Fitting a nanobody to the helices of an anti-anti-sigma factor

This site poses a mixed chemical problem. Its helices display leucines and alanines, which favor burial, among serines, threonines and charged residues, which need water or a polar partner. A binder has to cover the first kind without stranding the second.

The target is an anti-anti-sigma regulatory factor from Rhizorhapis, or possibly one domain of it: MKTINLPDVIDRTVATGLALELSDALGGNDGLIINAAKVRQIGQCGLQLLVSAALTSVRREQSFAIAEPSDAFAGAVRIAGLQRHLSGHAVQAL

The starting binder is a 121-residue nanobody: DVQLQESGGGSVQAGGSLTLSCTASGLTDNIYLMGWYRQAPGKERELIATIDDDGETIYKDSVQGRFIITRDNTGDNTKSTVTLQMNRLKPEDTAVYYCNTLDLSTLEATWGQGTRVTVSS

In silico complex, binder last:
């Protein structure tokens, strides 16, 4: 089980580094936990990468979960309409 | 399947220049991040430079201003070529350089075989 701790602001530059980190974590085949407790702001690029990770995890039959989502993270997911992708997996790691 | 062809390594004296090239084939309509990492003996692989489909670049601080990454998607959507121009080379730049592509929809990465760069003082 691998854990990635999201930083407080996830803009386009941070998202580029996140994409590489997500790819590395998924390559390990151990399941993935995204800790979103510190997130104050996340843009569409970051959200799309998390959806890509969730869908790839489903395709590989590996666990994927969002842990401790901050209010800001949960709000961004809701505004973008991505709850099906990012909320439906959030409880597997508990 | 994405396949990578790397070229351009070799030996130079400090202060010299080298150009690395990496051609990816088998690309889909997805968005890809491309770039180079390097690994010196006994050290972890480290990011050198990346470039996305929009031409946005990120550089490791120690190579900023000396290395220039460029990307050419001309003509064929299944191929893309990325070039790393390495100027004012230093002995600490000695490493094996790996080309990388990352499909941002699947998060699948493809790595090159590695290209040795040796900078002698």
């Amino acid at each position: 089980m691998k854990t990635i701790n999201l930083p407080d602001v996830i803009d386009r530059t941070v998202a580029t580094g996140l994409a590489l980190e997500l790819s590395d974590a998924l390559g390990g085949n151990d399941g993935l936990i995204i800790n979103a407790a510190k997130v104050r702001q996340i843009g569409q690029c970051g959200l799309q990468l998390l959806v890509s990770a969730a869908l790839t995890s489903v395709r590989r039959e590996q666990s994927f979960a969002i842990a401790e989502p901050s209010d800001a993270f949960a709000g961004a997911v809701r505004i973008a309409g991505l709850q099906r992708h990012l909320s439906g997996h959030a409880v597997q790691a508990l | 399947d994405v396949q990578l062809q790397e070229s351009g390594g070799g030996s130079v004296q400090a202060g010299g220049s080298l150009t690395l090239s990496c051609t990816a084939s088998g690309l889909t309509d997805n968005i890809y991040l491309m770039g180079w990492y390097r690994q010196a003996p006994g050290k972890e692989r480290e990011l050198i430079a990346t470039i996305d489909d929009d031409g946005e670049t990120i550089y490791k601080d120690s190579v900023q201003g000396r290395f220039i990454i460029t990307r050419d998607n001309t003509g064929d959507n299944t191929k893309s070529t990325v070039t790393l121009q390495m100027n004012r080379l230093k002995p600490e730049d000695t490493a094996v350089y790996y080309c990388n592509t990352l499909d941002l929809s699947t998060l699948e990465a493809t790595w090159g075989q590695g290209t040795r760069v040796t900078v002698s003082s």

Residues are numbered sequentially along each chain, without an antibody numbering scheme. All structures and outcomes here are computed, with no binding measurements behind them. Each design is compared with the incumbent, the best so far.

Q: What happens with D54W in CDR2 and L107M in CDR3?

A: The design ranks far lower and has no reliable docked position. In the incumbent, binder Asp54 only grazes target Arg12, while binder Leu107 nestles among target Ala19, Leu22, Ser23, Leu26, Ser52 and Ala53. Either the bulky tryptophan or the unbranched, flexible methionine could be responsible.

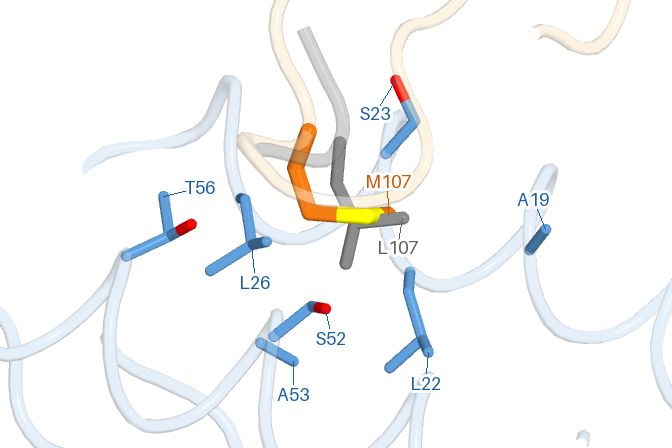
L107M is shown with target residues including Leu22, Leu26 and Ala53, with the old side chain gray, the new one orange and the target blue. Only one of the repeated predictions is pictured each time, with dashes for its possible hydrogen bonds; only those that persist from model to model count as bonds in the text.

Q: How does S105D in CDR3 fare?

A: It is predicted to be harmless, with no gain. The backbone of binder Ser105 hydrogen-bonds to target Ser52, whereas aspartate only brushes target Ser52 and Thr56. That bond appears dispensable.

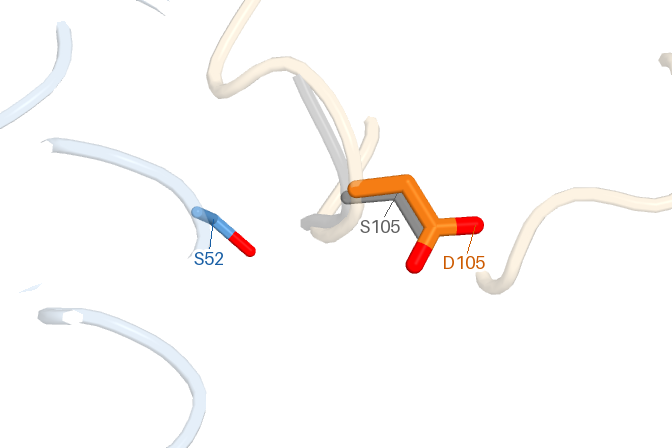
S105D is shown beside target Ser52.

Q: What does L107A do?

A: It is predicted to be very harmful. Leucine's contacts around target Leu22, Leu26 and Ala53 give way to a complex that cannot be placed with confidence. Alanine keeps the backbone group that bonded to target Ser23, so the missing hydrophobic bulk is the likely cause.

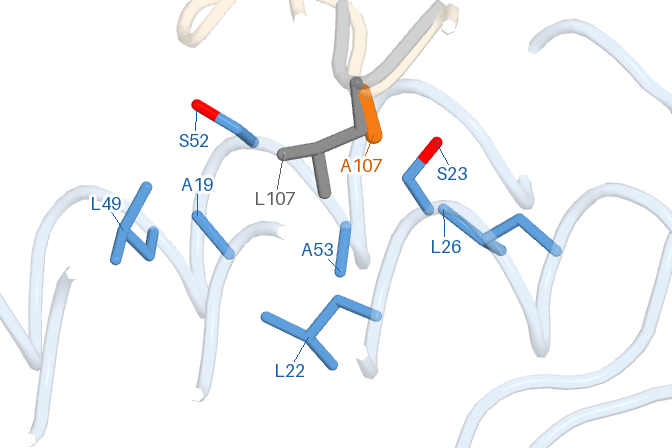
L107A, laid onto the earlier design's pose, is shown with target residues including Leu22, Leu26 and Ala53.

Q: And T106Q together with L107F?

A: The pair ranks about level with the incumbent, which stays. Binder Phe107 covers leucine's patch and reaches target Thr56. Backbone hydrogen bonds change target partners, from Thr56 to Arg59 at binder position 106 and from Ser23 to Arg60 at 107. Binder Tyr37 leaves target Leu20, and binder Leu102 leaves target Ala19. The patch seems able to take an aromatic ring, at least alongside Gln106.

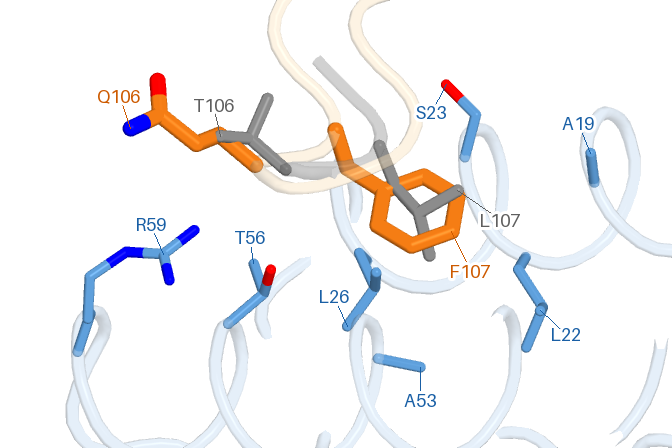
T106Q and L107F are shown with target residues including Leu22, Leu26, Thr56 and Arg59.

Q: What about S105A?

A: The ranking is essentially unchanged. Binder Ala105 keeps the backbone hydrogen bond to target Ser52, which needs no side-chain hydroxyl. With aspartate also tolerated, this position looks permissive.

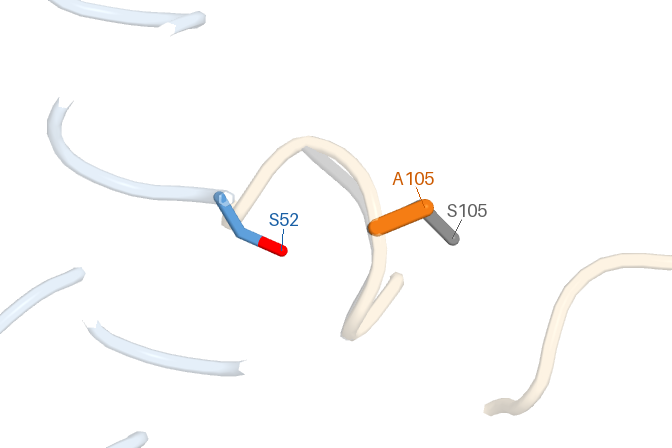
S105A is shown next to target Ser52.

Q: What comes of T28I in CDR1?

A: The design ranks higher and becomes the incumbent. Neither threonine nor isoleucine here touches the target steadily. Elsewhere, binder Tyr32 settles against target Ala19 and Leu49, and binder Asp54 against target Arg12, while binder Tyr37 loses target Leu20. The effect is presumably indirect, perhaps through the shape of the loop.

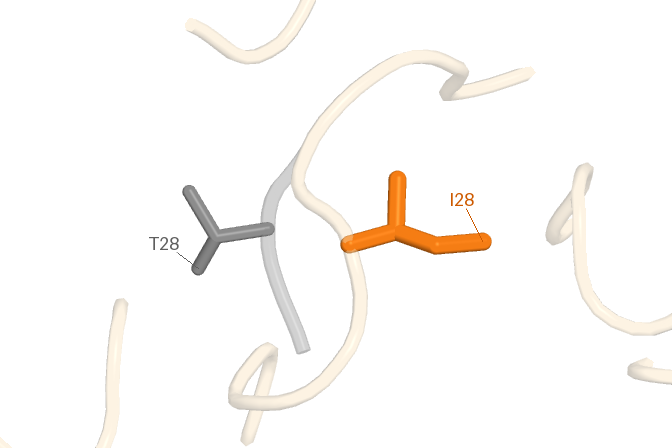
T28I is shown with no target residue near enough to draw.

Q: How does E56S in CDR2 compare?

A: It ranks far lower. Binder Glu56 hydrogen-bonds to target Thr13, but serine merely skims target Arg12, and the newly gained contacts of binder Tyr32 and Asp54 vanish. Glutamate's reach and negative charge probably both suit this polar, arginine-bearing spot.

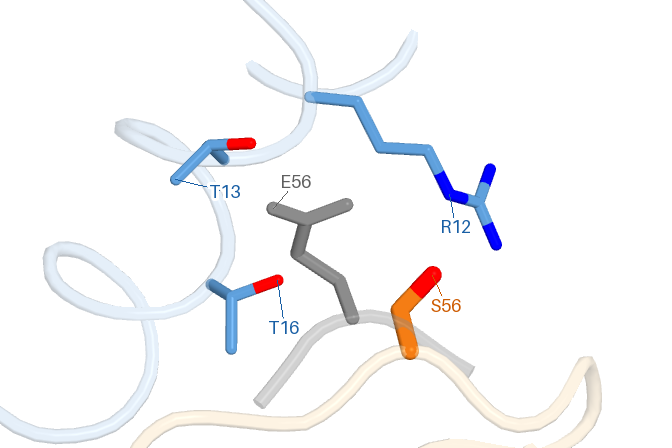
E56S is shown with target Arg12, Thr13 and Thr16.

Q: What follows from D52T with I58R, both in CDR2?

A: The combination is predicted to be very harmful. Binder Thr52 lacks aspartate's hydrogen bond to target Thr16, while binder Arg58 rests against that threonine as isoleucine did. CDR3 gains some hydrophobic contacts, but binder Tyr32 and Asp54 lose their hold. Added positive charge near target Arg12 may be unwelcome, though neither edit is tested alone.

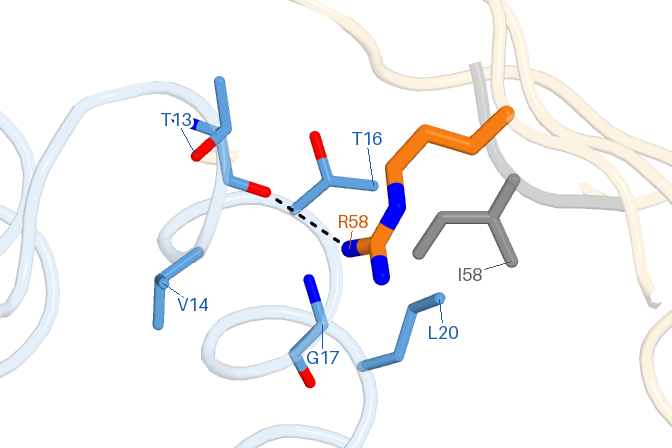
I58R is shown with target residues including Thr13, Thr16 and Leu20.

Q: What about D54E in CDR2 with A109K in CDR3?

A: This design ranks higher, and both edits carry forward. Binder Glu54 still lies against target Arg12, without aspartate's salt bridge. Binder Lys109 forms a salt bridge with target Asp24, where alanine had no steady partner. Binder Glu56 loses its bond to target Thr13, and binder Leu102 slips off target Ala19. The new charge pair is a plausible benefit, but the credit cannot be divided.

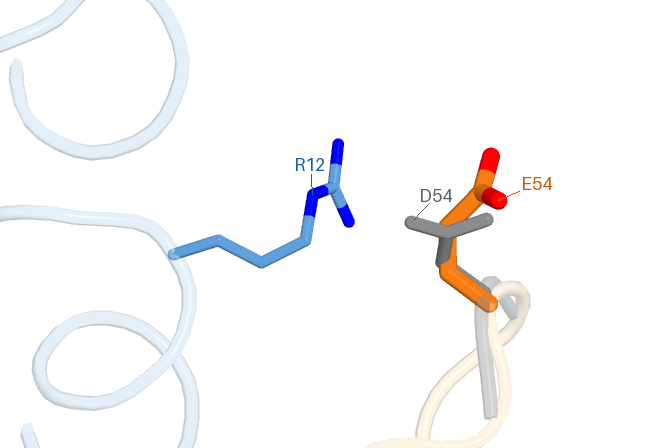
D54E is shown beside target Arg12.

Q: What is the effect of Y32D in CDR1?

A: The design ranks far lower. Binder Tyr32 covers target Ala19 and Leu49, whereas aspartate finds no steady contact. Despite added contacts in CDR3, binder Asp52 loses its bond to target Thr16, and binder Asp53 and Glu54 part from target Arg12. A short, charged side chain seems a poor match for this nonpolar surface.

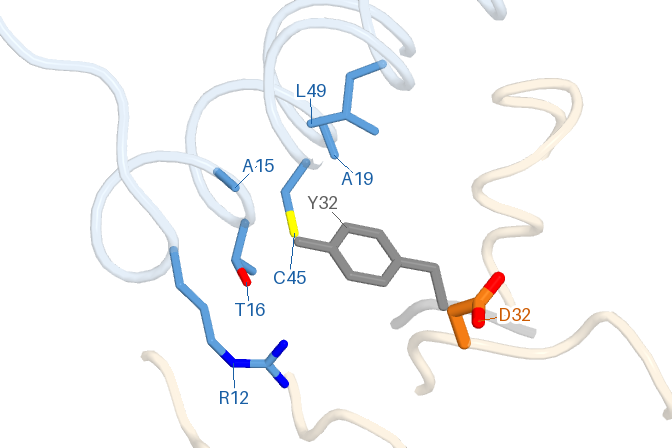
Y32D is shown with target residues including Ala19, Cys45 and Leu49.

Q: And Y32S?

A: It ranks lower, though less severely than Y32D. Serine also leaves tyrosine's contacts with target Ala19 and Leu49 unmade, and other binder contacts reshuffle. Together, the two designs suggest that losing the ring is costly and adding a negative charge costs more.

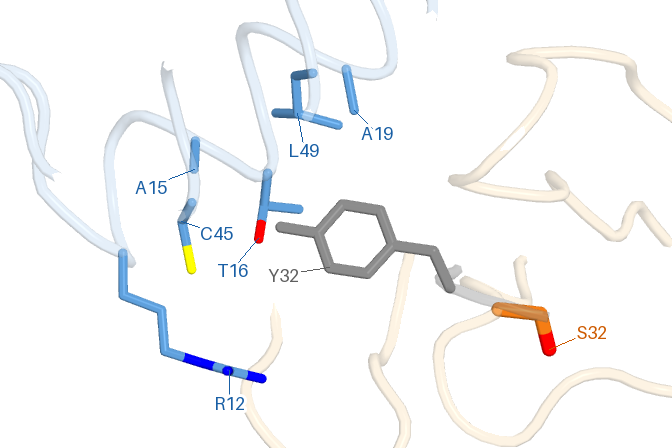
Y32S is shown with target residues including Ala19, Cys45 and Leu49.

Q: How does L104T in CDR3 turn out?

A: The edit is predicted to be harmful. Binder Thr104 keeps the backbone hydrogen bond to target Ser52 but loses leucine's contact with target Gln48. The longer nonpolar side chain apparently contributes something the backbone cannot.

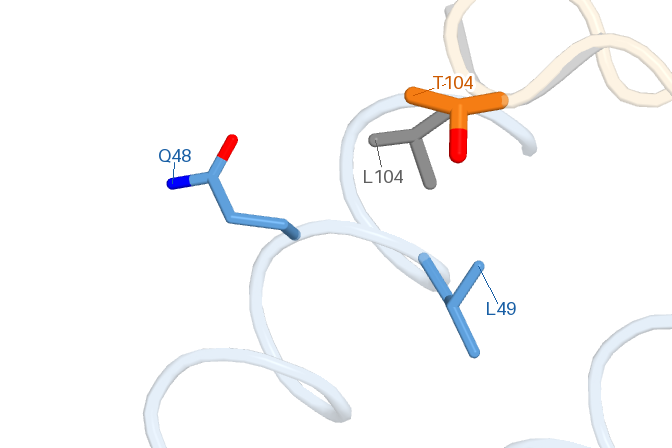
L104T is shown with target Gln48 and Leu49.

Q: What does L102F in CDR3 bring?

A: It ranks far lower. Binder Leu102 only lightly touches target Ala19, Leu20 and Ser23, while phenylalanine presses against them, and binder Tyr32 gains target Cys45. However, binder Asp52 loses its bond to target Thr16, and binder Glu108 stops resting on target Arg60. The ring may wedge the partners out of alignment, so more local contact need not mean a better fit.

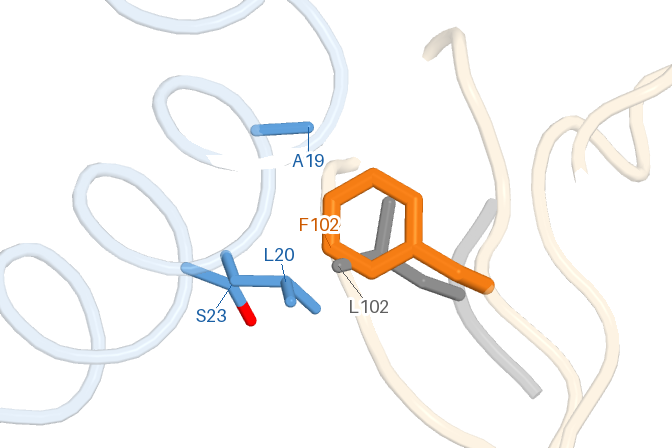
L102F is shown with target Ala19, Leu20 and Ser23.

Q: What happens when Y32M joins L107Q?

A: The pair is predicted to be very harmful, leaving no dependable binding geometry. It replaces both the binder's tyrosine over target Ala19 and Leu49 and its leucine beside target Leu22 and Leu26. A polar amide probably suits the latter patch badly, but either edit could account for the result.

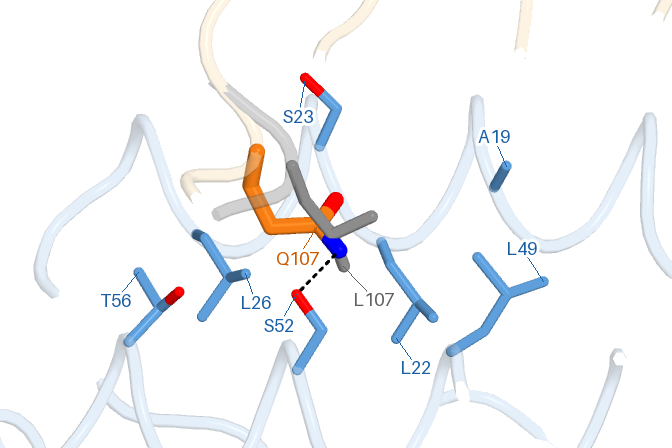
L107Q is shown with target residues including Leu22, Leu26 and Ser52.

Q: Where does D52A land?

A: It ranks higher and takes over as the incumbent. Binder Asp52 has a salt bridge to target Arg12 and a hydrogen bond to target Thr16; alanine keeps only a faint touch on Thr16. Binder Glu56 now bridges to that arginine, and binder Tyr32 reaches target Cys45. A smaller, neutral residue may ease crowding among the loop's acids while a neighbor takes over the charge pairing.

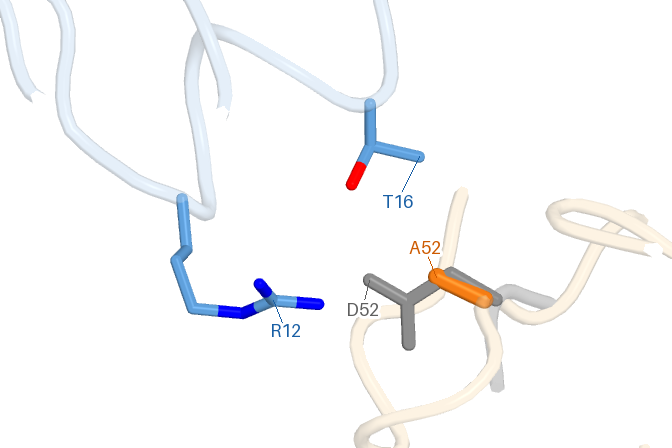
D52A is shown with target Arg12 and Thr16.

Q: What about A52Y?

A: The design ranks far lower. Where alanine hardly meets target Thr16, binder Tyr52 lies against it and hydrogen-bonds to it, including to its backbone. Yet binder Tyr32 loses target Cys45. The contacts do not fully explain so large a drop, though the ring's bulk may disturb the surrounding fit.

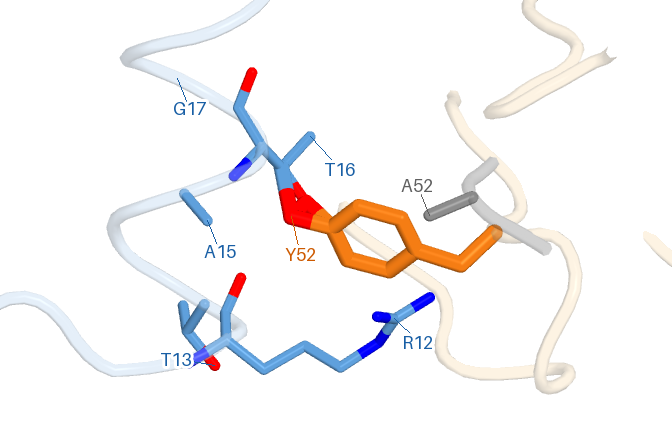
A52Y is shown with target residues including Arg12, Thr13 and Thr16.

The best design overall carries T28I, D52A, D54E and A109K. It ranks far higher than the start, and its interface is predicted with confidence.

Its sequence is: DVQLQESGGGSVQAGGSLTLSCTASGLIDNIYLMGWYRQAPGKERELIATIADEGETIYKDSVQGRFIITRDNTGDNTKSTVTLQMNRLKPEDTAVYYCNTLDLSTLEKTWGQGTRVTVSS

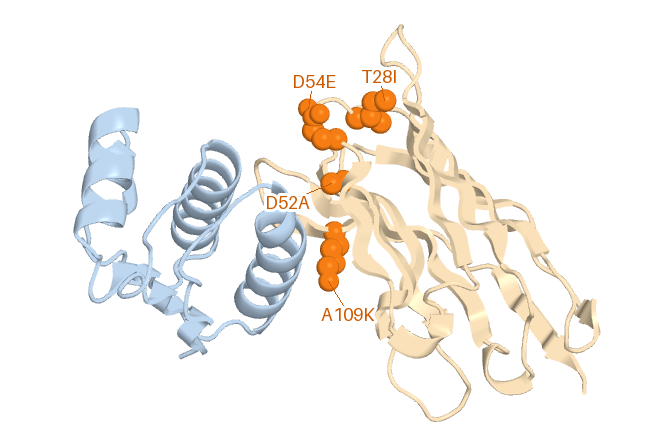
The final complex is shown with the target pale blue, the binder pale orange and the side chains that differ from the start as orange spheres.

Q: What does this target want from a binder?

A: The predictions favor a hydrophobic center with complementary charges at its edges. Binder position 107 calls for leucine, or possibly phenylalanine, against target Leu22, Leu26 and Ala53. Binder Tyr32 suits target Ala19, Cys45 and Leu49, and binder Leu104 suits target Gln48. The backbone of binder residues 104 to 107 hydrogen-bonds to target Ser52, Thr56 and Ser23, with some freedom in the side chain at 105.

At the edges, binder Asp53, Glu54 and Glu56 surround target Arg12, binder Glu108 pairs with target Arg59 and Arg60, and binder Lys109 pairs with target Asp24. Alanine is favored at binder position 52, and isoleucine at 28, away from the interface. The predictions argue against shortening binder residues 32, 56, 104 or 107, and against aromatic bulk at 52 or 102, even when it adds contacts.